The target is a DUF7674 domain-containing protein from the PVC group.

Target sequence: MSAWRREALKRLPECKRTIEEVDNPMALWTELLGKCEEAYTTSKEDMIRRFYEFAWWCWKSQSDDVRTAVACAFYEHLPRNPKMRRDLPRRFGRETFEELREVFCYLLSLQEAAEFDREYLEAEREFVRRTWRRAD

Starting minibinder sequence: MKENLAKKFRKEKLKFFEKFYDKAMEKFAKSGNTSSEVIRLVEELEEMLEKFTQTGKVRPFEYTYFFSLFKELMALLE

Predicted starting complex, target first:
């Protein structure tokens, strides 16, 4: 069993059928993008969190196939889903966002990329402001 | 640096799809199967790969469709 399949089964047991049916990491992330979008629609926060944790594990992989899959079939598409786009500051800190910025913007025009950057910073400010007000 | 990363992922993405196309073509050649259904699937995969090569862009629906065509073709060639 491939390392990416074993890790996916460990982190996302709810997606077991999908994980077992796909033949490669690109097909995996193609399906997992849809599952993640469903989790946003149904507000399944714990599942959403595990999608992003698994995506990061894939991004840090030594396997070019695994890194390419998560970049091209998952990260690259996030800015085009309005709900996920607004949520990125909760999933990525500034440094990590900058590491992935070129991937996020790959399909975007220059104008769209500028709007995306502005929206990330605005959402980051709001998230920080809320967290600070709750500080113990 | 922006051009380098975008160019790298475009190239790697296309290599990924080419790998699957090449696997299908190898099995097609060994199968001897020349049914019109098989030929049509081979032609659809080739057309999609050419489109991806020309545009450099693959939407989520297109990933799903490509892999479903590949899977169908491989099943017919078994």
């Amino acid at each position: 069993m491939s390392a990416w399949r074993r890790e996916a089964l460990k982190r996302l047991p709810e997606c077991k059928r999908t994980i077992e049916e796909v033949d490669n990491p690109m097909a995996l992330w193609t399906e997992l993008l849809g599952k993640c979008e469903e989790a946003y629609t149904t507000s399944k926060e714990d599942m959403i969190r595990r999608f992003y944790e698994f995506a990061w594990w894939c991004w840090k992989s030594q396997s070019d196939d695994v890194r390419t899959a998560v970049a091209c079939a998952f990260y690259e598409h996030l800015p085009r889903n309005p709900k996920m786009r607004r949520d990125l500051p909760r999933r990525f800190g500034r440094e990590t966002f900058e590491e992935l910025r070129e991937v996020f913007c790959y399909l975007l025009s220059l104008q769209e990329a500028a709007e995306f950057d502005r929206e990330y910073l605005e959402a980051e400010r709001e998230f920080v402001r809320r967290t600070w007000r709750r500080a113990d | 640096m922006k051009e380098n990363l975008a160019k790298k992922f475009r190239k790697e993405k296309l290599k990924f799809f080419e790998k699957f196309y090449d696997k299908a073509m190898e099995k097609f050649a060994k199968s001897g199967n020349t049914s019109s259904e098989v030929i049509r699937l081979v032609e659809e995969l080739e057309e999609m790969l050419e489109k991806f090569t020309q545009t450099g862009k693959v939407r989520p629906f297109e990933y799903t469709y490509f892999f479903s065509l590949f899977k169908e073709l491989m099943a017919l060639l078994e």

Every structure and every effect on binding described here is a computational prediction, not a measurement.

## Design 1

The takeaway for A6R with F9Y is that predicted binding deteriorates. In the starting binder, Ala6 rests against target Tyr106, and Phe9 sits among the target's Trp59, Thr68, Ala71, Cys72 and Val103. The variant has no reliable docked structure. A hydroxyl may be unwelcome in the largely nonpolar pocket around Phe9, or arginine may suit Tyr106 poorly, but the two effects cannot be separated. The starting sequence remains the working design.

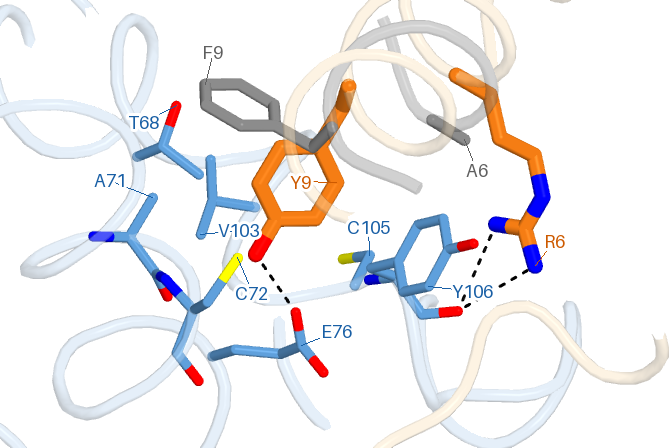
F9Y and A6R near target Thr68, Ala71, Cys72, Val103 and Tyr106, with old side chains gray, new ones orange and target residues blue. Here and below, any dashes link polar atoms that lie close in one sampled model; the text counts only contacts that most of the models share.

## Design 2

Next is A6D, and computed affinity for the target worsens. The alanine methyl group that lies against target Tyr106 becomes a carboxylate, and the binder can no longer be placed with confidence. A negative charge probably pays a price for shedding water beside an aromatic ring. The mutation is dropped.

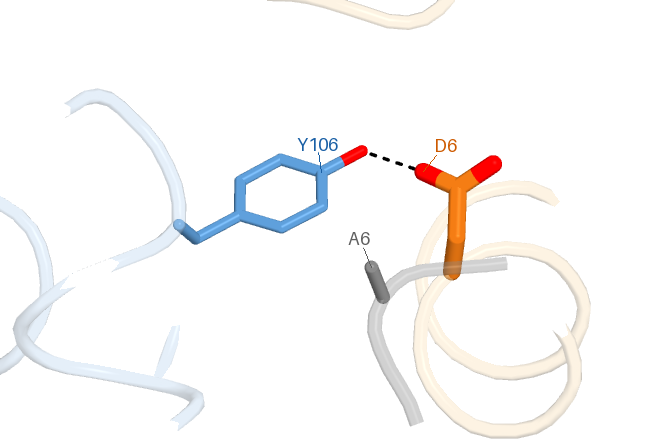
A6D beside target Tyr106.

## Design 3

Following E12Q and F16I, the modelled complex shows impaired binding. On the binder's first helix, Glu12 touches target Thr68, while Phe16 covers target Asn24, Met26 and Asp65. One mutation removes a charge and the other an aromatic ring. With no dependable binding mode to inspect, either could be responsible, and neither is kept.

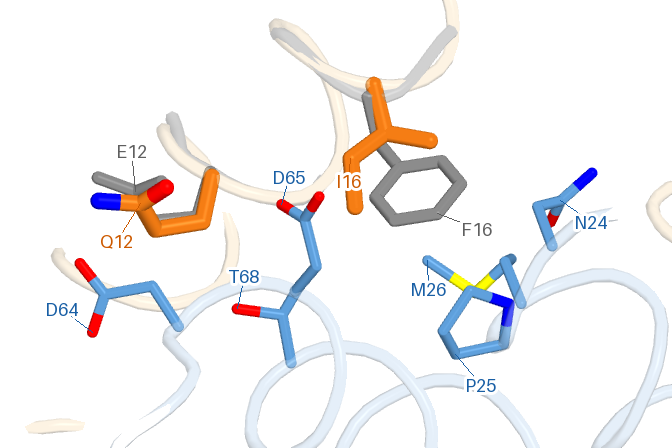
F16I and E12Q near target Asn24, Met26, Asp64, Asp65 and Thr68.

## Design 4

With F16I alone, the binder's hold on the target is expected to loosen. The docking is again uncertain, so this mutation does harm even without E12Q. Isoleucine is hydrophobic, but it is shorter and branches close to the backbone, and it probably cannot span target Asn24, Met26 and Asp65 as the flat ring does. Phe16 stays.

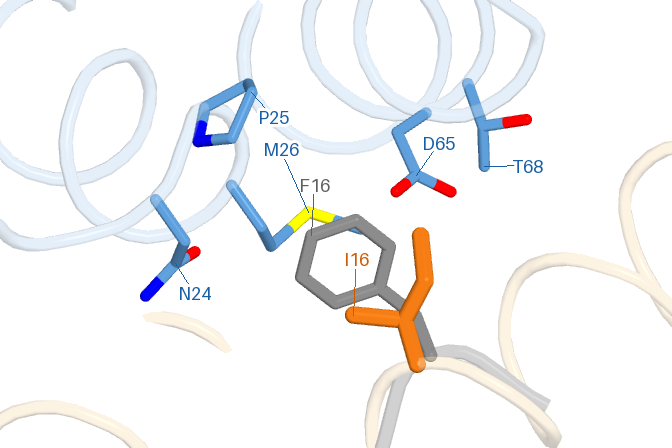
F16I near target Asn24, Pro25, Met26, Asp65 and Thr68.

## Design 5

The takeaway for A6I with P60A is that predicted binding improves greatly. Ile6 keeps the contact with target Tyr106 and also reaches Glu102. On the binder's third helix, Pro60 touches target Leu33 and His77, whereas Ala60 touches only His77.

The rest of the interface shifts too. Binder Lys57 gains target Tyr106, binder Phe67 loses target Met26, and the salt bridge from binder Lys19 to target Asp65 disappears. Binder Lys8 moves away from the like charge of target Arg67, although binder Glu12 and Arg59 now approach like charges at target Asp65 and Arg80, respectively.

Isoleucine plausibly buries more nonpolar surface, and alanine may let the third helix settle differently, but neither mutation is tested alone. Both are carried forward in the new working design.

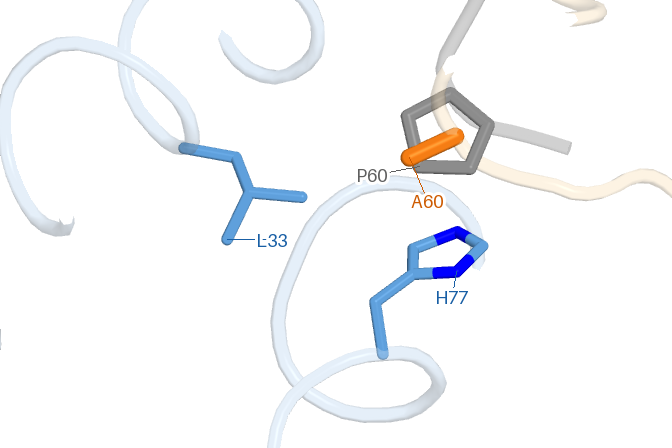
P60A beside target Leu33 and His77.

## Design 6

Next is Y63N, and computed affinity for the target falls sharply. In the working design, Tyr63 extends from the third helix to lie against target Met26, Thr30 and His77, and it hydrogen-bonds to the backbone of target Cys72. The variant finds no well-defined position on the target. Asparagine is probably too short to fill this space or reach that backbone, and Tyr63 is retained.

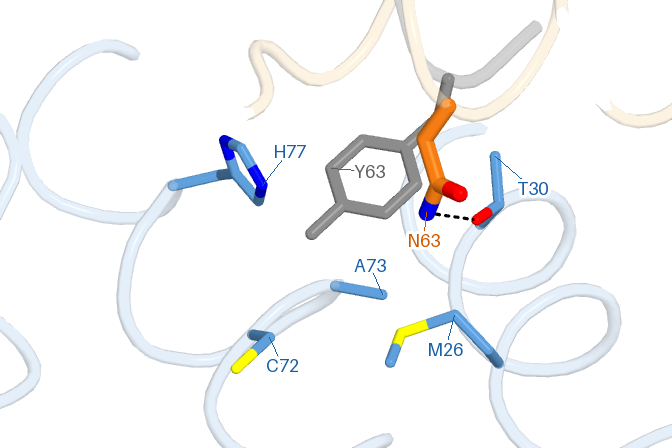
Y63N among target Met26, Thr30, Cys72, Ala73 and His77.

## Design 7

Following Y63N and L76A, the modelled complex shows severely impaired binding. This time a docked structure is available. Asn63 touches and hydrogen-bonds to target Thr30, but the tyrosine's contacts with Met26, His77 and the Cys72 backbone are gone. Binder position 76 makes no persistent target contact as either leucine or alanine.

Binder Phe67 regains target Met26, and binder Arg59 moves away from target Arg80. Neither these shifts nor the new hydrogen bond appears to make up for the missing ring, and both mutations are discarded.

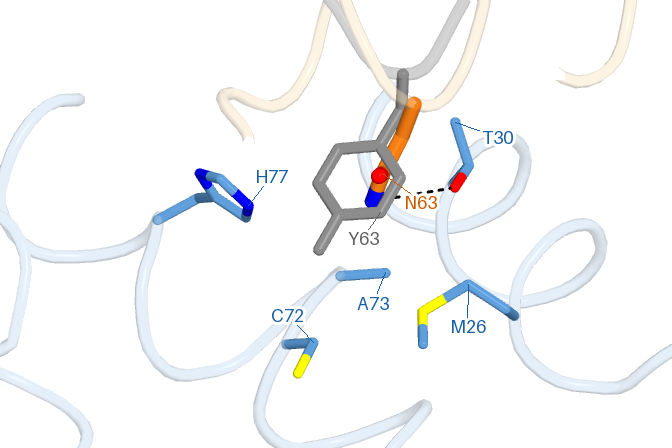
Y63N, from the variant that also carries L76A, near target Met26, Thr30, Cys72 and His77.

## Design 8

With K57M and Y63F present, the binder's hold on the target is expected to loosen considerably. Lys57, in the loop before the third helix, lies along target Tyr106 and Leu107, and methionine offers similar length without the charge. Phe63 keeps the ring but lacks the hydroxyl needed to bond to the backbone of target Cys72. That bond is a plausible loss, though the docking is unreliable and K57M may also contribute. The working design is unchanged.

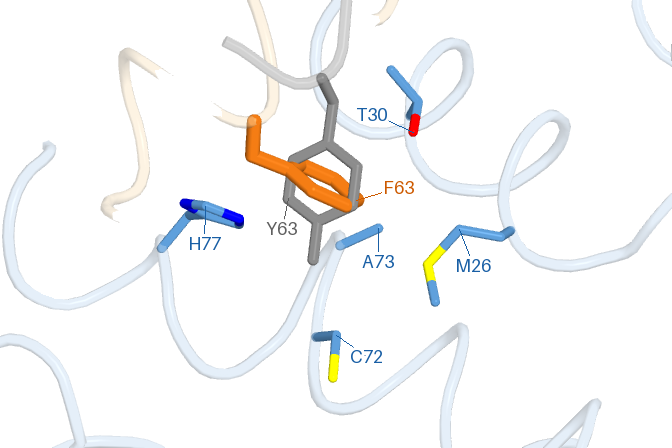
Y63F among target Met26, Thr30, Cys72, Ala73 and His77.

## Design 9

The takeaway for I6P with F16L is that predicted binding deteriorates badly. Ile6 contacts target Glu102 and Tyr106, and Phe16 contacts target Asn24 and Met26, but the variant yields no trustworthy complex. Proline lacks the backbone hydrogen that a helix uses for bonding and may distort the first helix, while leucine gives up the flat aromatic face. Their shares of the loss are unknown, and neither is adopted.

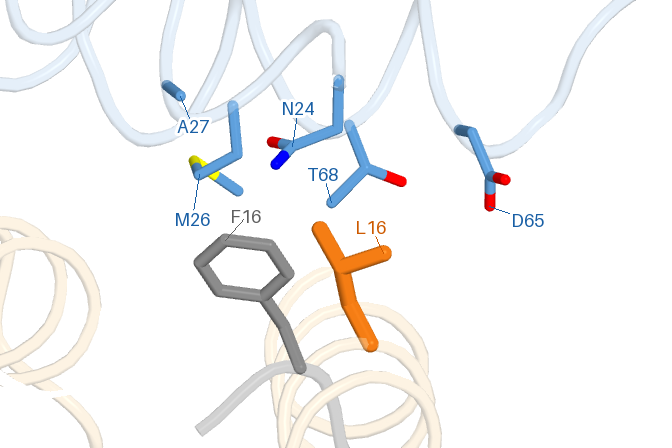
F16L near target Asn24, Met26, Ala27, Asp65 and Thr68.

## Design 10

Next are F16Q and A60D, and computed affinity for the target drops steeply. Glutamine puts a polar amide where the binder's ring meets target Asn24 and Met26. Aspartate brings charge and extra bulk to the contact between binder Ala60 and target His77. Either could disrupt the fit, and the binder's placement is too uncertain to say which does. Both are set aside.

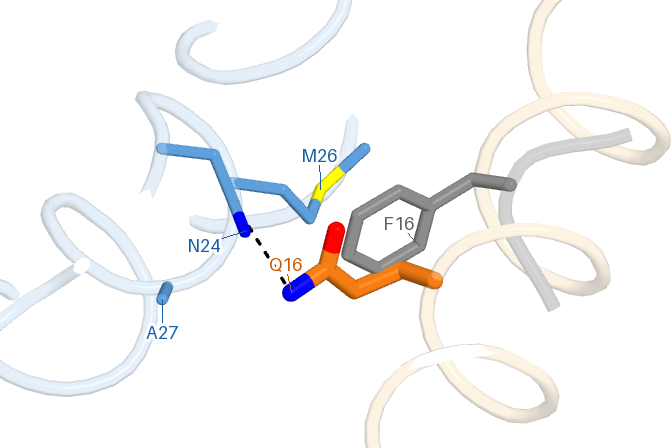
F16Q beside target Asn24, Met26 and Ala27.

## Design 11

Following Y63Q, the modelled complex shows greatly impaired binding, and no convincing arrangement emerges. Glutamine is longer than asparagine and can also form hydrogen bonds, yet it too is a poor substitute. The site formed by target Met26, Thr30 and His77 seems to need a broad ring as well as a polar tip directed at Cys72. Tyr63 remains.

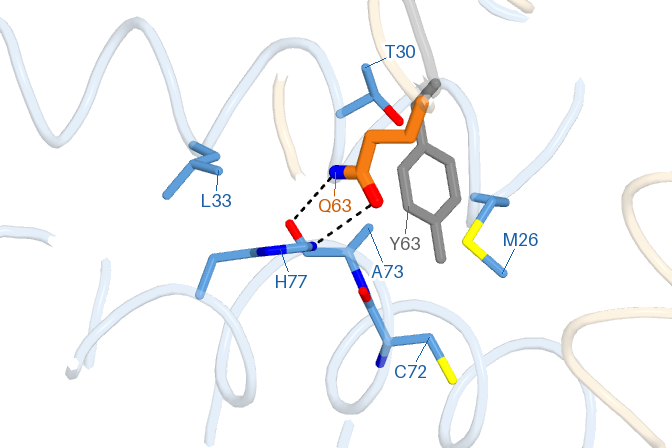
Y63Q among target Met26, Thr30, Leu33, Cys72, Ala73 and His77.

## Design 12

With F20H present, the binder's hold on the target is expected to loosen. Phe20, farther along the first helix, only grazes target Asn24, and histidine does the same. The contacts therefore do not explain the decline, and the mutation is not kept.

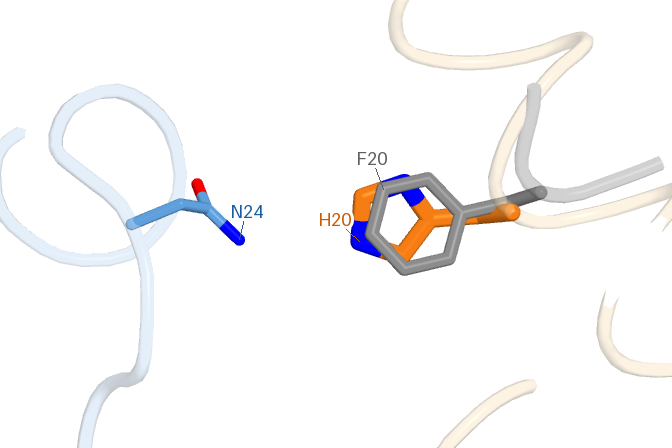
F20H beside target Asn24.

## Design 13

The takeaway for K57W is that predicted binding deteriorates markedly. Lysine can lay its slender chain along target Tyr106 and Leu107 while leaving its charged end in water. Tryptophan is rigid, wide and uncharged, and the variant has no credible docked structure. This loop position may depend on flexibility or on charge, either of which would also fit the loss in the design containing K57M. Lys57 is retained.

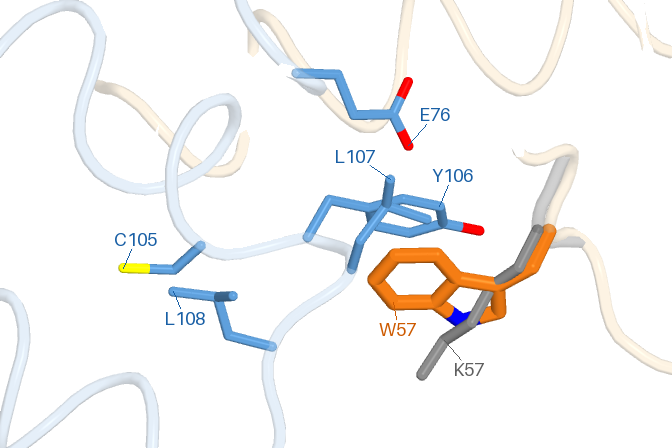
K57W, with the variant laid onto the earlier design's pose, near target Glu76, Tyr106 and Leu107.

## Design 14

Next are T55D and A60T, and computed affinity for the target worsens substantially. Thr55, on the binder's second helix, makes only glancing contact with target Tyr106, and Ala60 sits against target His77. Aspartate may bring an unwelcome charge near the tyrosine, and branched threonine may crowd the histidine. The binding mode is unresolved and the effects cannot be told apart, so the working design keeps both residues.

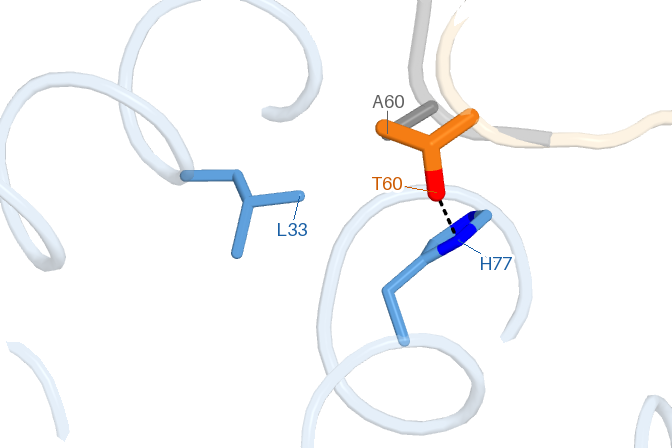
A60T beside target Leu33 and His77.

## Design 15

Following K2I and R59Q, the modelled complex shows impaired binding. Near the binder's amino terminus, Ile2 makes fuller contact with target Glu102 than Lys2 does, but gives up a charge complementary to it. Arg59, in the loop before the third helix, lies against target Arg80 despite their like charges. Gln59 removes that repulsion but only brushes target His77, Arg80 and Leu107. Lost packing at position 59 or lost charge at position 2 may outweigh the apparent gains. Neither mutation is carried forward.

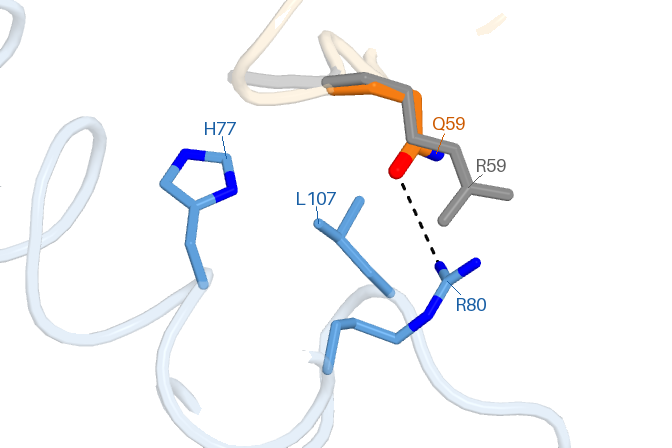
R59Q near target His77, Arg80 and Leu107.

## Design 16

With A60L alone, the binder's hold on the target is expected to loosen drastically. Leucine might seem able to recover the contact that proline makes with target Leu33, but the variant cannot be docked with confidence. Space beside target His77 is probably tight, a reading consistent with the designs containing Asp60 and Thr60. Ala60 stays.

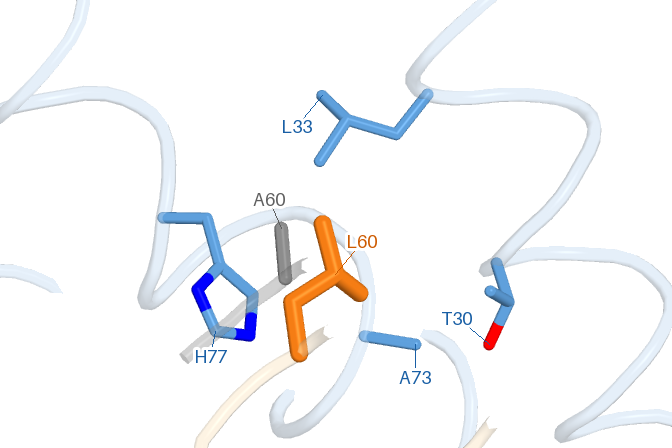
A60L among target Thr30, Leu33, Ala73 and His77.

## Design 17

The takeaway for M1F is that predicted binding deteriorates. Neither methionine nor phenylalanine at the binder's amino terminus makes lasting contact with the target, so the interface offers no explanation. The mutation is dropped.

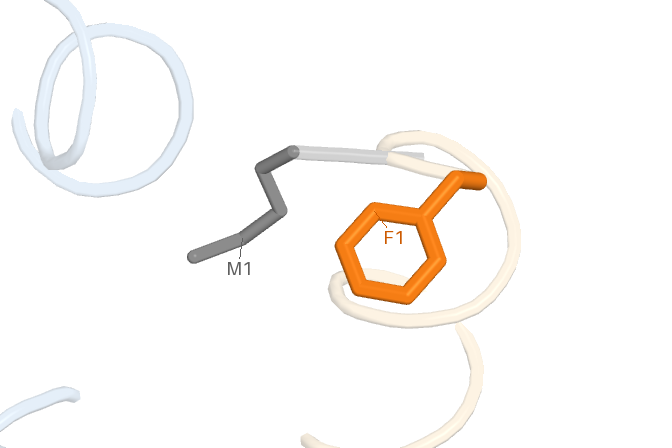
M1F, with the old binder laid onto the new pose and no target residue close enough to be drawn.

## Design 18

Next is F70K, and computed affinity for the target improves greatly. Position 70, on the binder's third helix, has no stable target contact before or after the mutation. One turn away, binder Phe67 regains its contact with target Met26. Exchanging a bulky ring for a flexible, charged side chain may let this helix seat better, or may suit the many acidic residues of the target. The contacts alone do not account for so large a gain. F70K joins A6I and P60A in the working design.

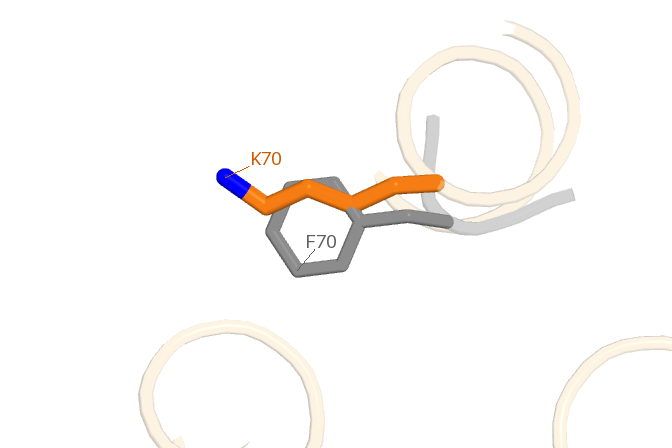
F70K, with no target residue close enough to be drawn.

## Design 19

Following F16I and L76A, the modelled complex shows impaired binding. Ile16 keeps target Met26 but loses Asn24, and binder position 76 again stays clear of the target. Binder Phe20 now rests against Asn24, and binder Lys70 forms a salt bridge with target Asp23, yet these gains do not compensate. The result agrees with the earlier loss from F16I alone, although L76A may contribute. Neither mutation is kept.

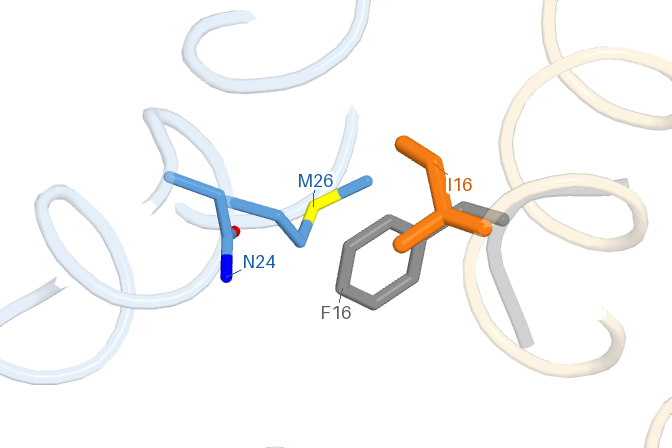
F16I beside target Asn24 and Met26.

## What the predictions favor

The best design overall is design 18, which carries A6I, P60A and F70K. It has a confidently modelled interface and is predicted to bind far better than the starting minibinder.

Final sequence: MKENLIKKFRKEKLKFFEKFYDKAMEKFAKSGNTSSEVIRLVEELEEMLEKFTQTGKVRAFEYTYFFSLKKELMALLE

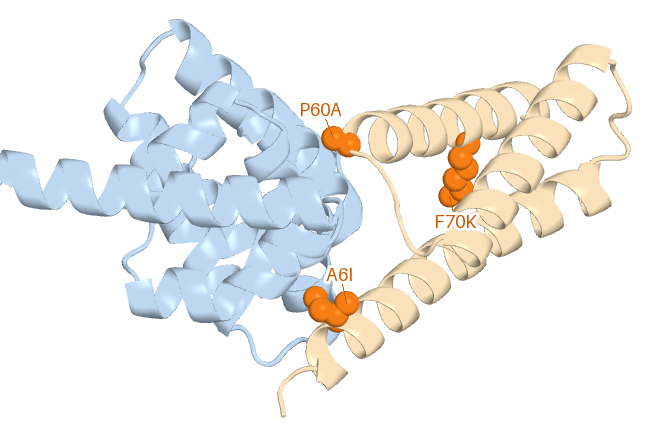
The whole final complex, with the target pale blue, the binder pale orange and the side chains that differ from the start shown as orange spheres.

The predictions favor a binder that presents aromatic side chains from its first and third helices. Tyr63 has the strongest support, since every design that replaces it fares much worse. Its ring lies among target Met26, Thr30, Cys72, Ala73 and His77, and it hydrogen-bonds to the Cys72 backbone. Phe16 covers target Asn24 and Met26 better than isoleucine does, and designs with leucine or glutamine there also lose ground. Phe9 fills the pocket around target Trp59, Ala71 and Val103, and Phe67 covers target Met26, Ala27 and Thr30, although neither is varied alone.

Around these rings, the models prefer a nonpolar residue such as isoleucine at binder position 6, against target Glu102, Val103 and Tyr106, and a small one at position 60, against His77. In the binder's loop, Gly56 makes a backbone hydrogen bond to target Tyr106, and Lys57 lies along Tyr106 and Leu107. Salt bridges link binder Lys8 to target Asp64 and binder Lys13 to target Glu76. Lysine is strongly preferred to phenylalanine at position 70, despite making no steady target contact in this design.

The predictions argue against aspartate at position 6, bulk at position 60, tryptophan at position 57, histidine at position 20 and the loss of the ring at position 16 or 63. Like charges near target Asp65 and Arg80 persist in the best design, and the variants that neutralize binder Glu12 or Arg59, each alongside another mutation, bring no predicted benefit.